# Fitting an antibody Fv to a charged helical site on a TetR/AcrR regulator

This site posed a mixed chemical problem: aromatic and aliphatic side chains lay among many lysines, arginines and acids, so a binder had to cover nonpolar surface without leaving charges badly paired. The target was a TetR/AcrR family transcriptional regulator from Bacillota, and the binder was an antibody Fv.

Target sequence: MKYDTNKKMTKFAERTLKEFAKILFWTLKTKPLEKITINELCEKANYPRATFYNYFDDINDLLNYCWQRIASDMVVDNYDSLTPEKRPYILFERCYDYLNGYRDNIAKIMTHNTNDGRFAESLRKYIRQQIYTILVTCPPSKKYQLSYDQMSEHYANTIHMILDWSFIRKNQMDKEEAMEALRYLIGGIQ

Starting Fv: VH: EVKLVESGGGLVQPGGSLKLSCAASGITLRRDIMSWVRQTPEKRLEWVAYIESDGSDTYYPDTVKGRFTISRDNAKNSLYLQMSSLRSEDTAMYYCARDPDSPLFFQGMDVWGAGTTVTVSS VL: DIQMTQSPSSLSASLGGKVTITCKASQDLIFGAAWYQHKPGKGPRLLIQYDFKLQPDIPSRFTGSGSGRDYSFSISNLEPEDIAIYYCLQNDGSPTFGGGTQLEIK

Modelled complex:
Amino acid sequence: MKYDTNKKMTKFAERTLKEFAKILFWTLKTKPLEKITINELCEKANYPRATFYNYFDDINDLLNYCWQRIASDMVVDNYDSLTPEKRPYILFERCYDYLNGYRDNIAKIMTHNTNDGRFAESLRKYIRQQIYTILVTCPPSKKYQLSYDQMSEHYANTIHMILDWSFIRKNQMDKEEAMEALRYLIGGIQ
Amino acid sequence: EVKLVESGGGLVQPGGSLKLSCAASGITLRRDIMSWVRQTPEKRLEWVAYIESDGSDTYYPDTVKGRFTISRDNAKNSLYLQMSSLRSEDTAMYYCARDPDSPLFFQGMDVWGAGTTVTVSS
Amino acid sequence: DIQMTQSPSSLSASLGGKVTITCKASQDLIFGAAWYQHKPGKGPRLLIQYDFKLQPDIPSRFTGSGSGRDYSFSISNLEPEDIAIYYCLQNDGSPTFGGGTQLEIK
């Protein structure tokens, strides 16, 4: 069966997915996503290829599962009690604090998986889809001049750029600098 | 300031039962894999149970399978080990330990308690 | 289960010296070995995680290396605080520890 984020998984399925996710991210520290094969992942996980295909069409599906797992670690306490205007900033601050705990791993992965590669493309697409879903389910009271598709792409690219300057490039932004960059770049639209 | 505190150890006769507790502070256990590890009198470390972050799956080595049950109460930020049919070889210092459950990072059990002693003797 | 054969079981060295502890796995490891320090009255302390990265606040005189089945852990410039039992750990399968190495300082 193909992976479905809205389905409650069995105990066996959840363990299997977590094992593939762990091995994928371990392997990303030594090679680009483009060079990782399903055979390699299955061999390392000690599962037949059929087991992988029960859950995923390809490695991109597995990577989307990994994004969901990582995002679930970024839960904000009392999120529903926050005003819509504060939510993006509190979410980003949580994201920054979480990623800050994993700088060495991020650096190793990004050594082999550059911003123009499929790994970074997958992350940008995931962020865009999450923002689009938020805009559709919790529409702002004031209409945008651009479509939700265009706005979600803008926000996703902005977030990705700030994360790149915070964790990947030389002369990295600290948390205060990253938060100010976010305020400047998304607050200017309002 | 993550802190784990074990309790519930003591002296018990063979065939007896005992329940260990581990209270966490400074973290929310809800997202972590939790383990029990014991140190025998011979100074060997042995993993004896772990439980998935949501409590859905538990795992045991053959040496304790069927006799030990790990459980968690995420609302109380607590971990438990129910031990039954205890044997003299179960005598050890028992530790609870936290392992972050994230594909981004896999480093091992990084936070441990100071342990609680279980002695099984006739 | 994967077995970790740790040697030596004990060793003694002088202050300022260097020691090396080894672990051999019963099969090739994907993730390698982590290394723990254990002192009386405290819980085990993670020193070196699976990719040989030092944990925060662990001095660079602690090092780990290895691949396949063969893993090494070294302490250079020995200090009195290093008196402890040291363990390797694998978690490719169910977690298993090496038998431990008691370090003494002469």

All structures and effects came from structure prediction and comparison of the modelled interfaces, with nothing measured. Numbering is sequential along each chain. Binder residues carry VH or VL, and unprefixed residues belong to the target. Each variant was built on, and compared with, the working design, meaning the best one up to that point.

## 1. VL F31L + VL Q49L + VL D51R

VL F31 lay against K22 and W26, VL Q49 grazed N105, and VL D51 touched W26 while pairing with K29 and K108. The calculation strongly disfavored the variant. No reliable pose emerged, though an arginine facing two lysines was a plausible culprit.

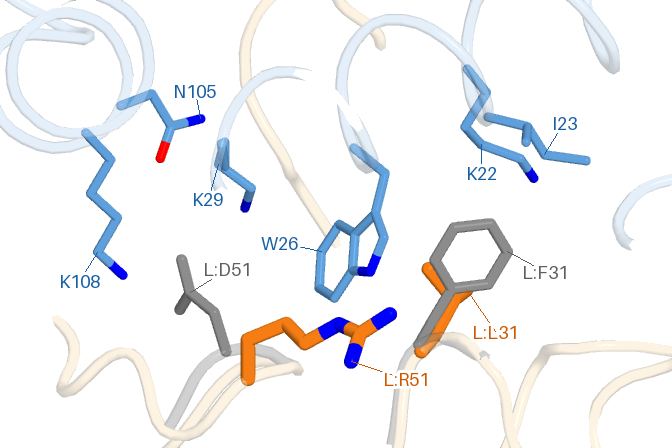
VL D51R and VL F31L overlaid on the earlier pose near K22, W26, K29 and K108, with old side chains gray, new ones orange and target residues blue. Dashes in these pictures mark polar contacts in a single prediction; a bond that most other predictions lack is treated as absent in the text.

## 2. VH S53A + VL Y50N

VH S53 brushed K18, and VL Y50 rested on W26. This pair ranked lower. The alanine made no steady contact, and the asparagine still reached W26 but probably covered it less well than a ring.

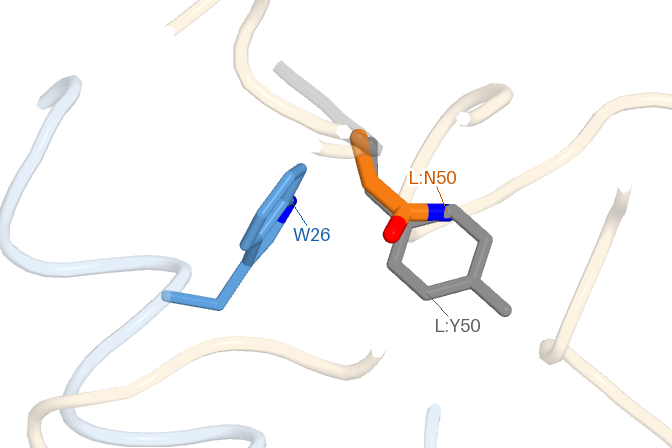
VL Y50N beside W26.

## 3. VH S56K + VH L104N

VH S56 made a backbone hydrogen bond to K11. VH L104 contacted F25, I70 and Y102, with a backbone hydrogen bond to N105. The result was far inferior by the score. The K11 bond survived and the asparagine bonded to the C66 backbone, but VH D101 lost R69. Burying an amide among nonpolar residues may have been costly.

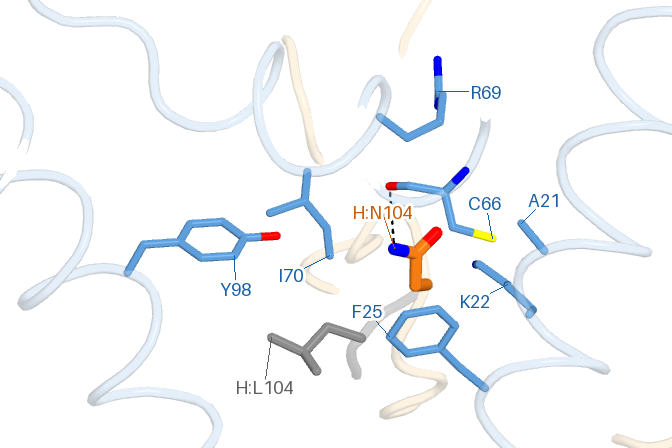
VH L104N among F25, C66 and I70.

## 4. VH F106D + VL K53N

VH F106 leaned on K22 and W26, while VL K53 formed a salt bridge with D104. The variant was disfavored. The aspartate paired with K22, and the asparagine hydrogen-bonded to N105 and K108. These gains apparently did not repay losing the D104 bridge and the W26 contacts of both VH 106 and VL Y50.

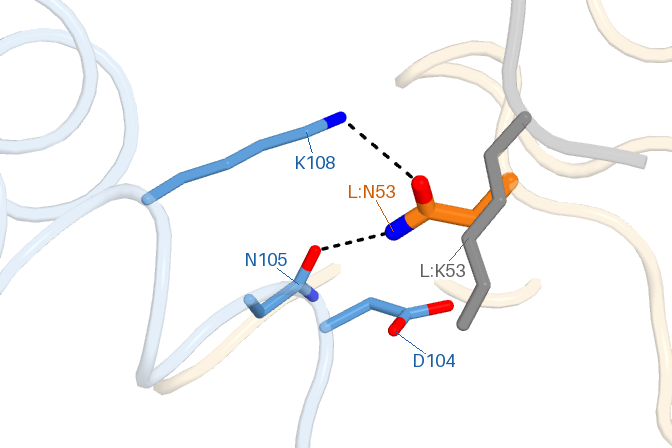
VL K53N near D104, N105 and K108.

## 5. VH Q107E + VL F31Y + VL G93K

VH Q107 and VL G93 had no steady contacts, and VL F31 touched K22 and W26. The calculation favored this set, which became the working design. VL K93 formed a salt bridge with E19, VL Y31 stayed on W26, and VH E107 skimmed Y102 and N105. The new charge pair was a likely contributor, although no replacement was tested alone.

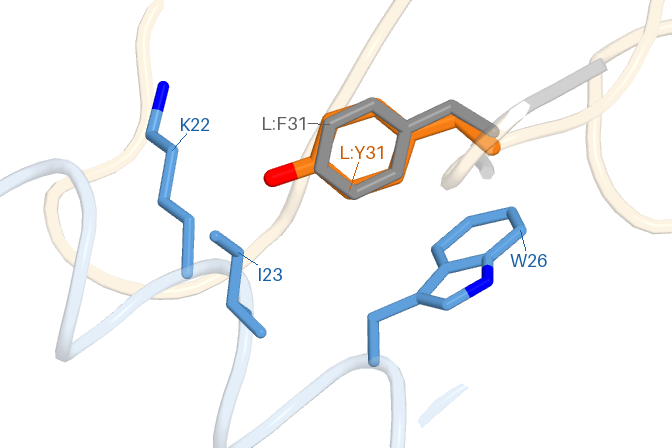
VL F31Y with K22, I23 and W26.

## 6. VH F105M + VL I30F + VL D51Y

VH F105 contacted F25, Y102 and N105. VL I30 touched I23, K44 and, through its backbone, W26, while VL D51 held K29 and K108. The variant ranked much lower. The pose shifted, the methionine kept only Y102, and the tyrosine found no steady partner. VL F30 added packing on W26, seemingly too little to offset two lost salt bridges.

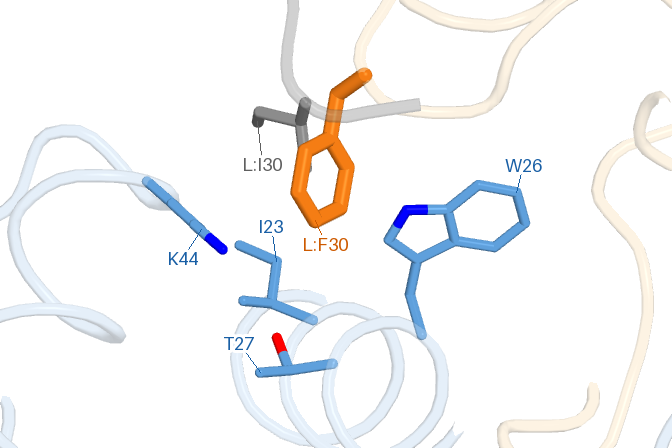
VL I30F near I23, W26, T27 and K44.

## 7. VH L104I + VL I30K + VL D51L

VH L104 sat against F25, C66 and I70, VL I30 against I23 and K44, and VL D51 between its two lysine partners. By the score, the variant was inferior. The isoleucine kept the same contacts, but VL K30 took E19 from VL K93, and VL L51 retained only W26. Removing the acid again looked expensive.

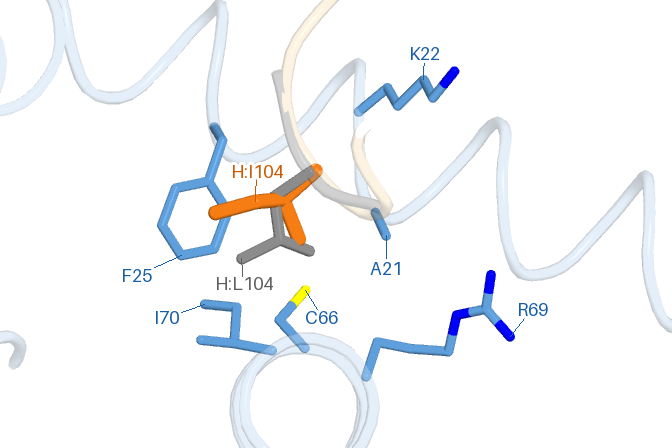
VH L104I among F25, C66 and I70.

## 8. VH P103E

VH P103 rested on R69 and D73. Its replacement left the ranking essentially unchanged and was not kept. The glutamate bridged to R69 but also approached D73, so attraction and repulsion may have cancelled.

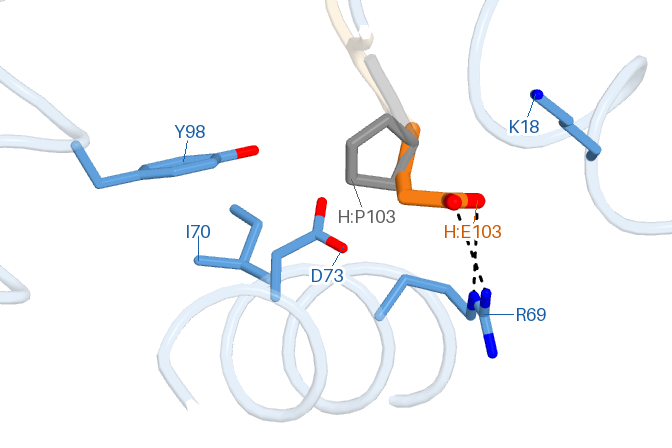
VH P103E near R69 and D73.

## 9. VH P103D + VH E107F

The proline lay on R69 and D73, and VH E107 only brushed Y102 and N105. This combination was heavily disfavored. The aspartate met the same mixed charges as the glutamate had, while the phenylalanine gained K22 and W26. The contacts did not explain so large a drop.

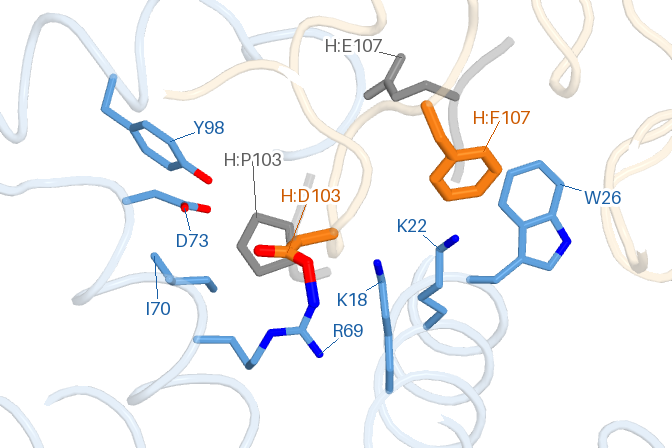
VH P103D and VH E107F with K22, W26, R69 and D73.

## 10. VH G55L + VH F106Q

VH G55 had no steady contact, and VH F106 lay on W26. The pair ranked higher and was carried forward. The leucine settled against K11 and E14, whereas the glutamine merely grazed K22. Covering the aliphatic stems of those charged residues plausibly helped, as might new hydrogen bonds elsewhere to R15, R69 and Y102.

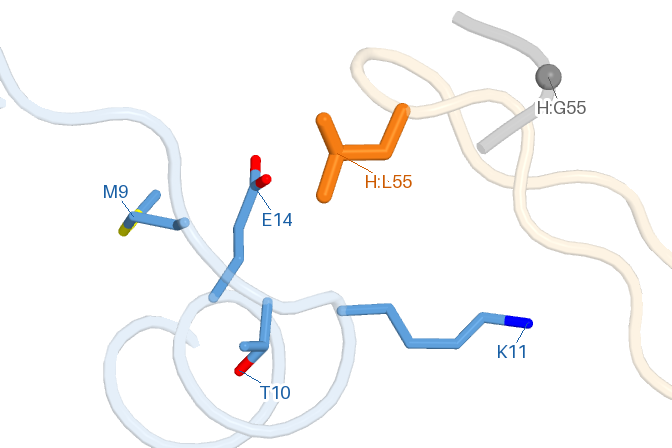
VH G55L near K11 and E14, with the earlier binder laid onto the variant's pose.

## 11. VH D101Q + VH F105S

VH D101 paired with K18 and K22, and VH F105 contacted F25, Y102, N105 and I109. The calculation disfavored the change. In a shifted pose, the glutamine made only a backbone hydrogen bond to R69, and the serine touched only Y102. Losing the broad aromatic contact probably mattered, though both salt bridges went too.

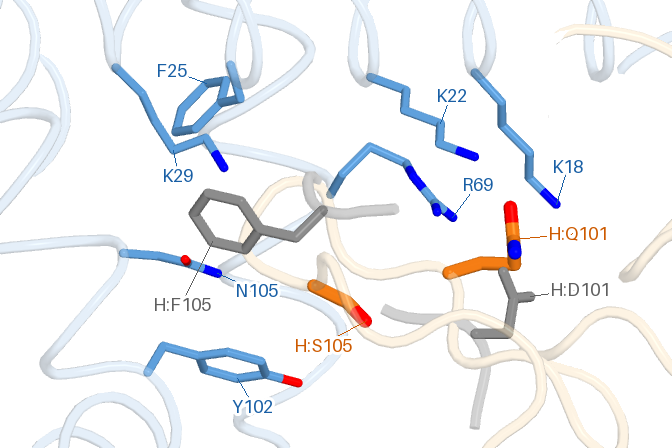
VH F105S and VH D101Q with K18, K22, F25 and Y102.

## 12. VH P103M + VL K93Y

VH P103 touched R69, D73 and Y98. VL K93 paired with E19 and hydrogen-bonded to R15 and A45. This variant ranked lower. The methionine moved onto K18 and A21 while keeping R69, and the tyrosine turned to K44 and N46. Giving up the lysine's polar network was one likely cost.

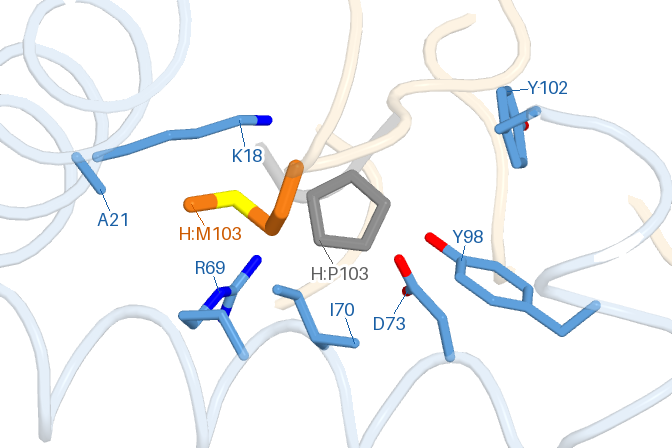
VH P103M near K18, A21, R69 and D73.

## 13. VH Q106K

VH Q106 made only slight contact with K22. Lysine proved superior by the score and joined the working design. It lay against W26, and VH P103 gained I70. A lysine can offer a tryptophan both methylene packing and a cation–π interaction, which may explain the gain.

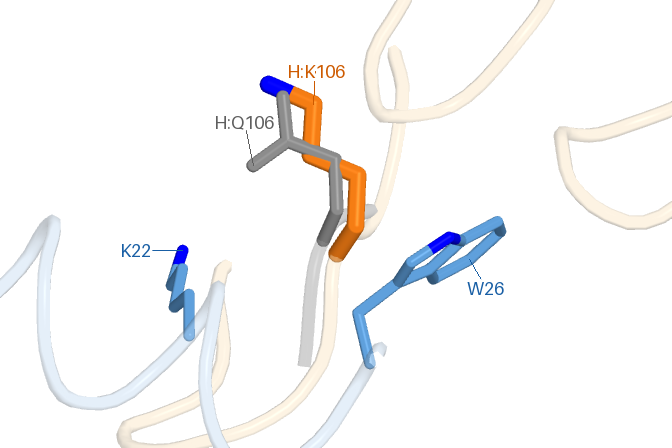
VH Q106K beside K22 and W26.

## 14. VH Y59F + VH D101Y

VH Y59 rested on R15, and VH D101 bridged K18 and K22. The calculation rated the variant about level, so the working design stood. The phenylalanine kept R15, the tyrosine lay on D73, and VH D54 replaced VH E52 as a partner for K18. The VH D101 bridges thus appeared replaceable.

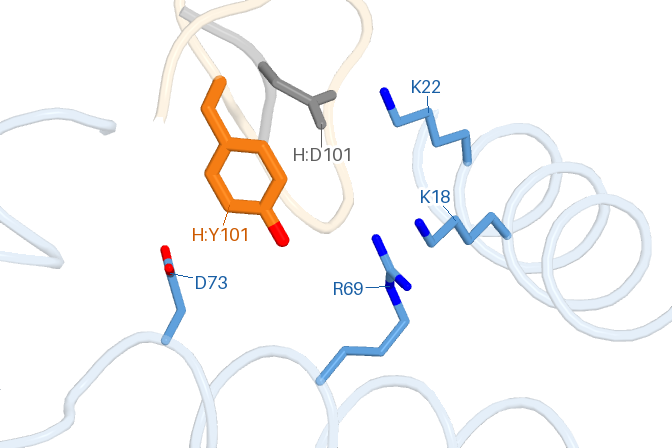
VH D101Y among K18, K22, R69 and D73.

## 15. VH Y59Q + VH D101Y + VH L104D

VH Y59 touched R15, VH D101 held K18 and K22, and VH L104 contacted F25, C66, R69 and I70. Together the replacements ranked lower. The tyrosine again reached D73, the glutamine hardly met R15, and the aspartate paired with R69 amid nonpolar neighbors. Since VH D101Y had been tolerated, the buried acid or the lost ring was the likelier cause.

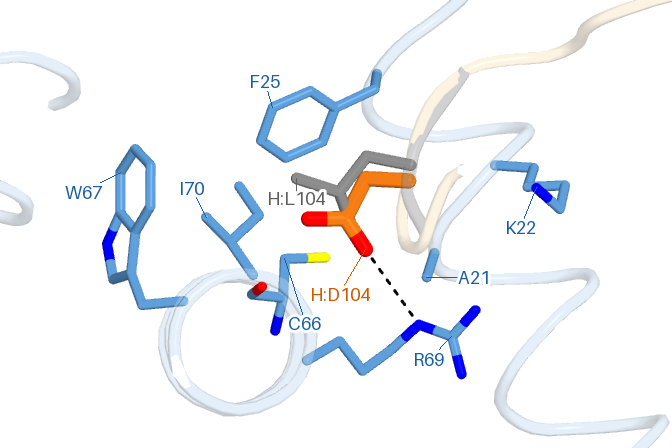
VH L104D with F25, C66, R69 and I70.

## 16. VH L104V + VL I30V

VH L104 lay on F25, C66, R69 and I70. VL I30 touched I23 and K44, with a backbone hydrogen bond to W26. The calculation favored the pair, and both were kept. The valines gave up R69 and I23 respectively but retained the rest. Smaller side chains may have fitted more easily, although the contacts showed no clear gain.

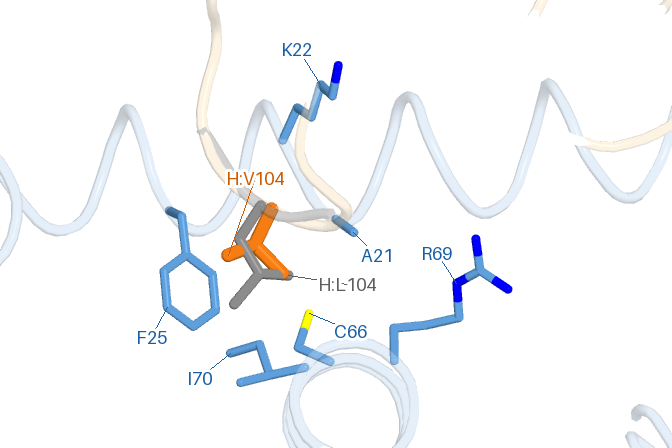
VH L104V among F25, C66 and I70.

## 17. VH R31E + VH Y59E + VL V30W

VH R31 paired with D73, VH Y59 lay on R15, and VL V30 contacted W26 and K44. The outcome was inferior by the score. VH E31 had no steady partner, VH E59 bridged to R15, and the tryptophan added packing on W26 and T27. VL K93 lost E19 and A45, perhaps displaced by the bulky ring.

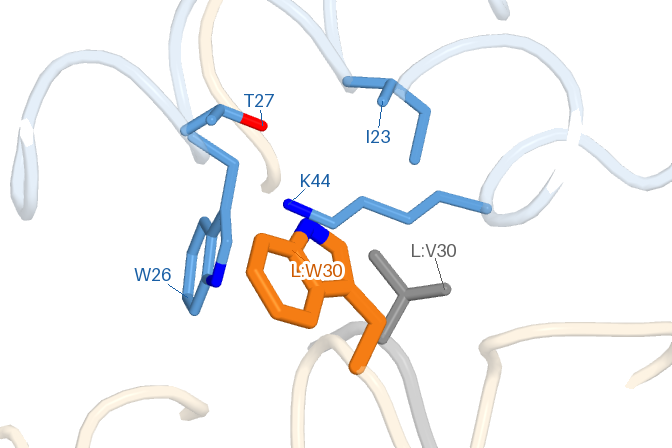
VL V30W near I23, W26, T27 and K44.

## What the predictions favor at this site

Variant 16 was the best design overall, ranking far above the start with a confidently predicted interface.

Final Fv: VH: EVKLVESGGGLVQPGGSLKLSCAASGITLRRDIMSWVRQTPEKRLEWVAYIESDLSDTYYPDTVKGRFTISRDNAKNSLYLQMSSLRSEDTAMYYCARDPDSPVFKEGMDVWGAGTTVTVSS VL: DIQMTQSPSSLSASLGGKVTITCKASQDLVYGAAWYQHKPGKGPRLLIQYDFKLQPDIPSRFTGSGSGRDYSFSISNLEPEDIAIYYCLQNDKSPTFGGGTQLEIK

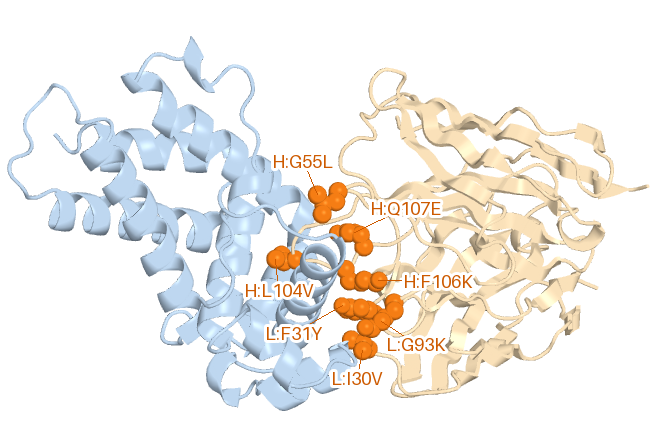
The whole final complex, with the target pale blue, the binder pale orange and side chains that differ from the start as orange spheres.

The predictions favored a nonpolar tip on the third heavy-chain loop: VH P103 against R69, I70 and D73, a compact valine at VH 104 against F25, C66 and I70, and a phenylalanine at VH 105 across F25 and Y102. W26 was best surrounded by VL Y31, VL Y50 and VH K106, with a small aliphatic residue at VL 30. At the edge, the preferred design placed VH L55 on K11 and E14 and an aromatic ring at VH 59 on R15.

The charge pairs most worth keeping appeared to be VL D51 with K29 and K108, and VL K93 with E19. VH R31 with D73 and VH E52 with K18 added to them, while VH 101 was more permissive.

The changes to avoid, judging from variants that combined several replacements, were removing the VL 51 acid, making VH 104 polar, losing the VH 105 ring and enlarging VL 30. A new salt bridge gave no reliable predicted gain when it displaced packing or brought like charges together.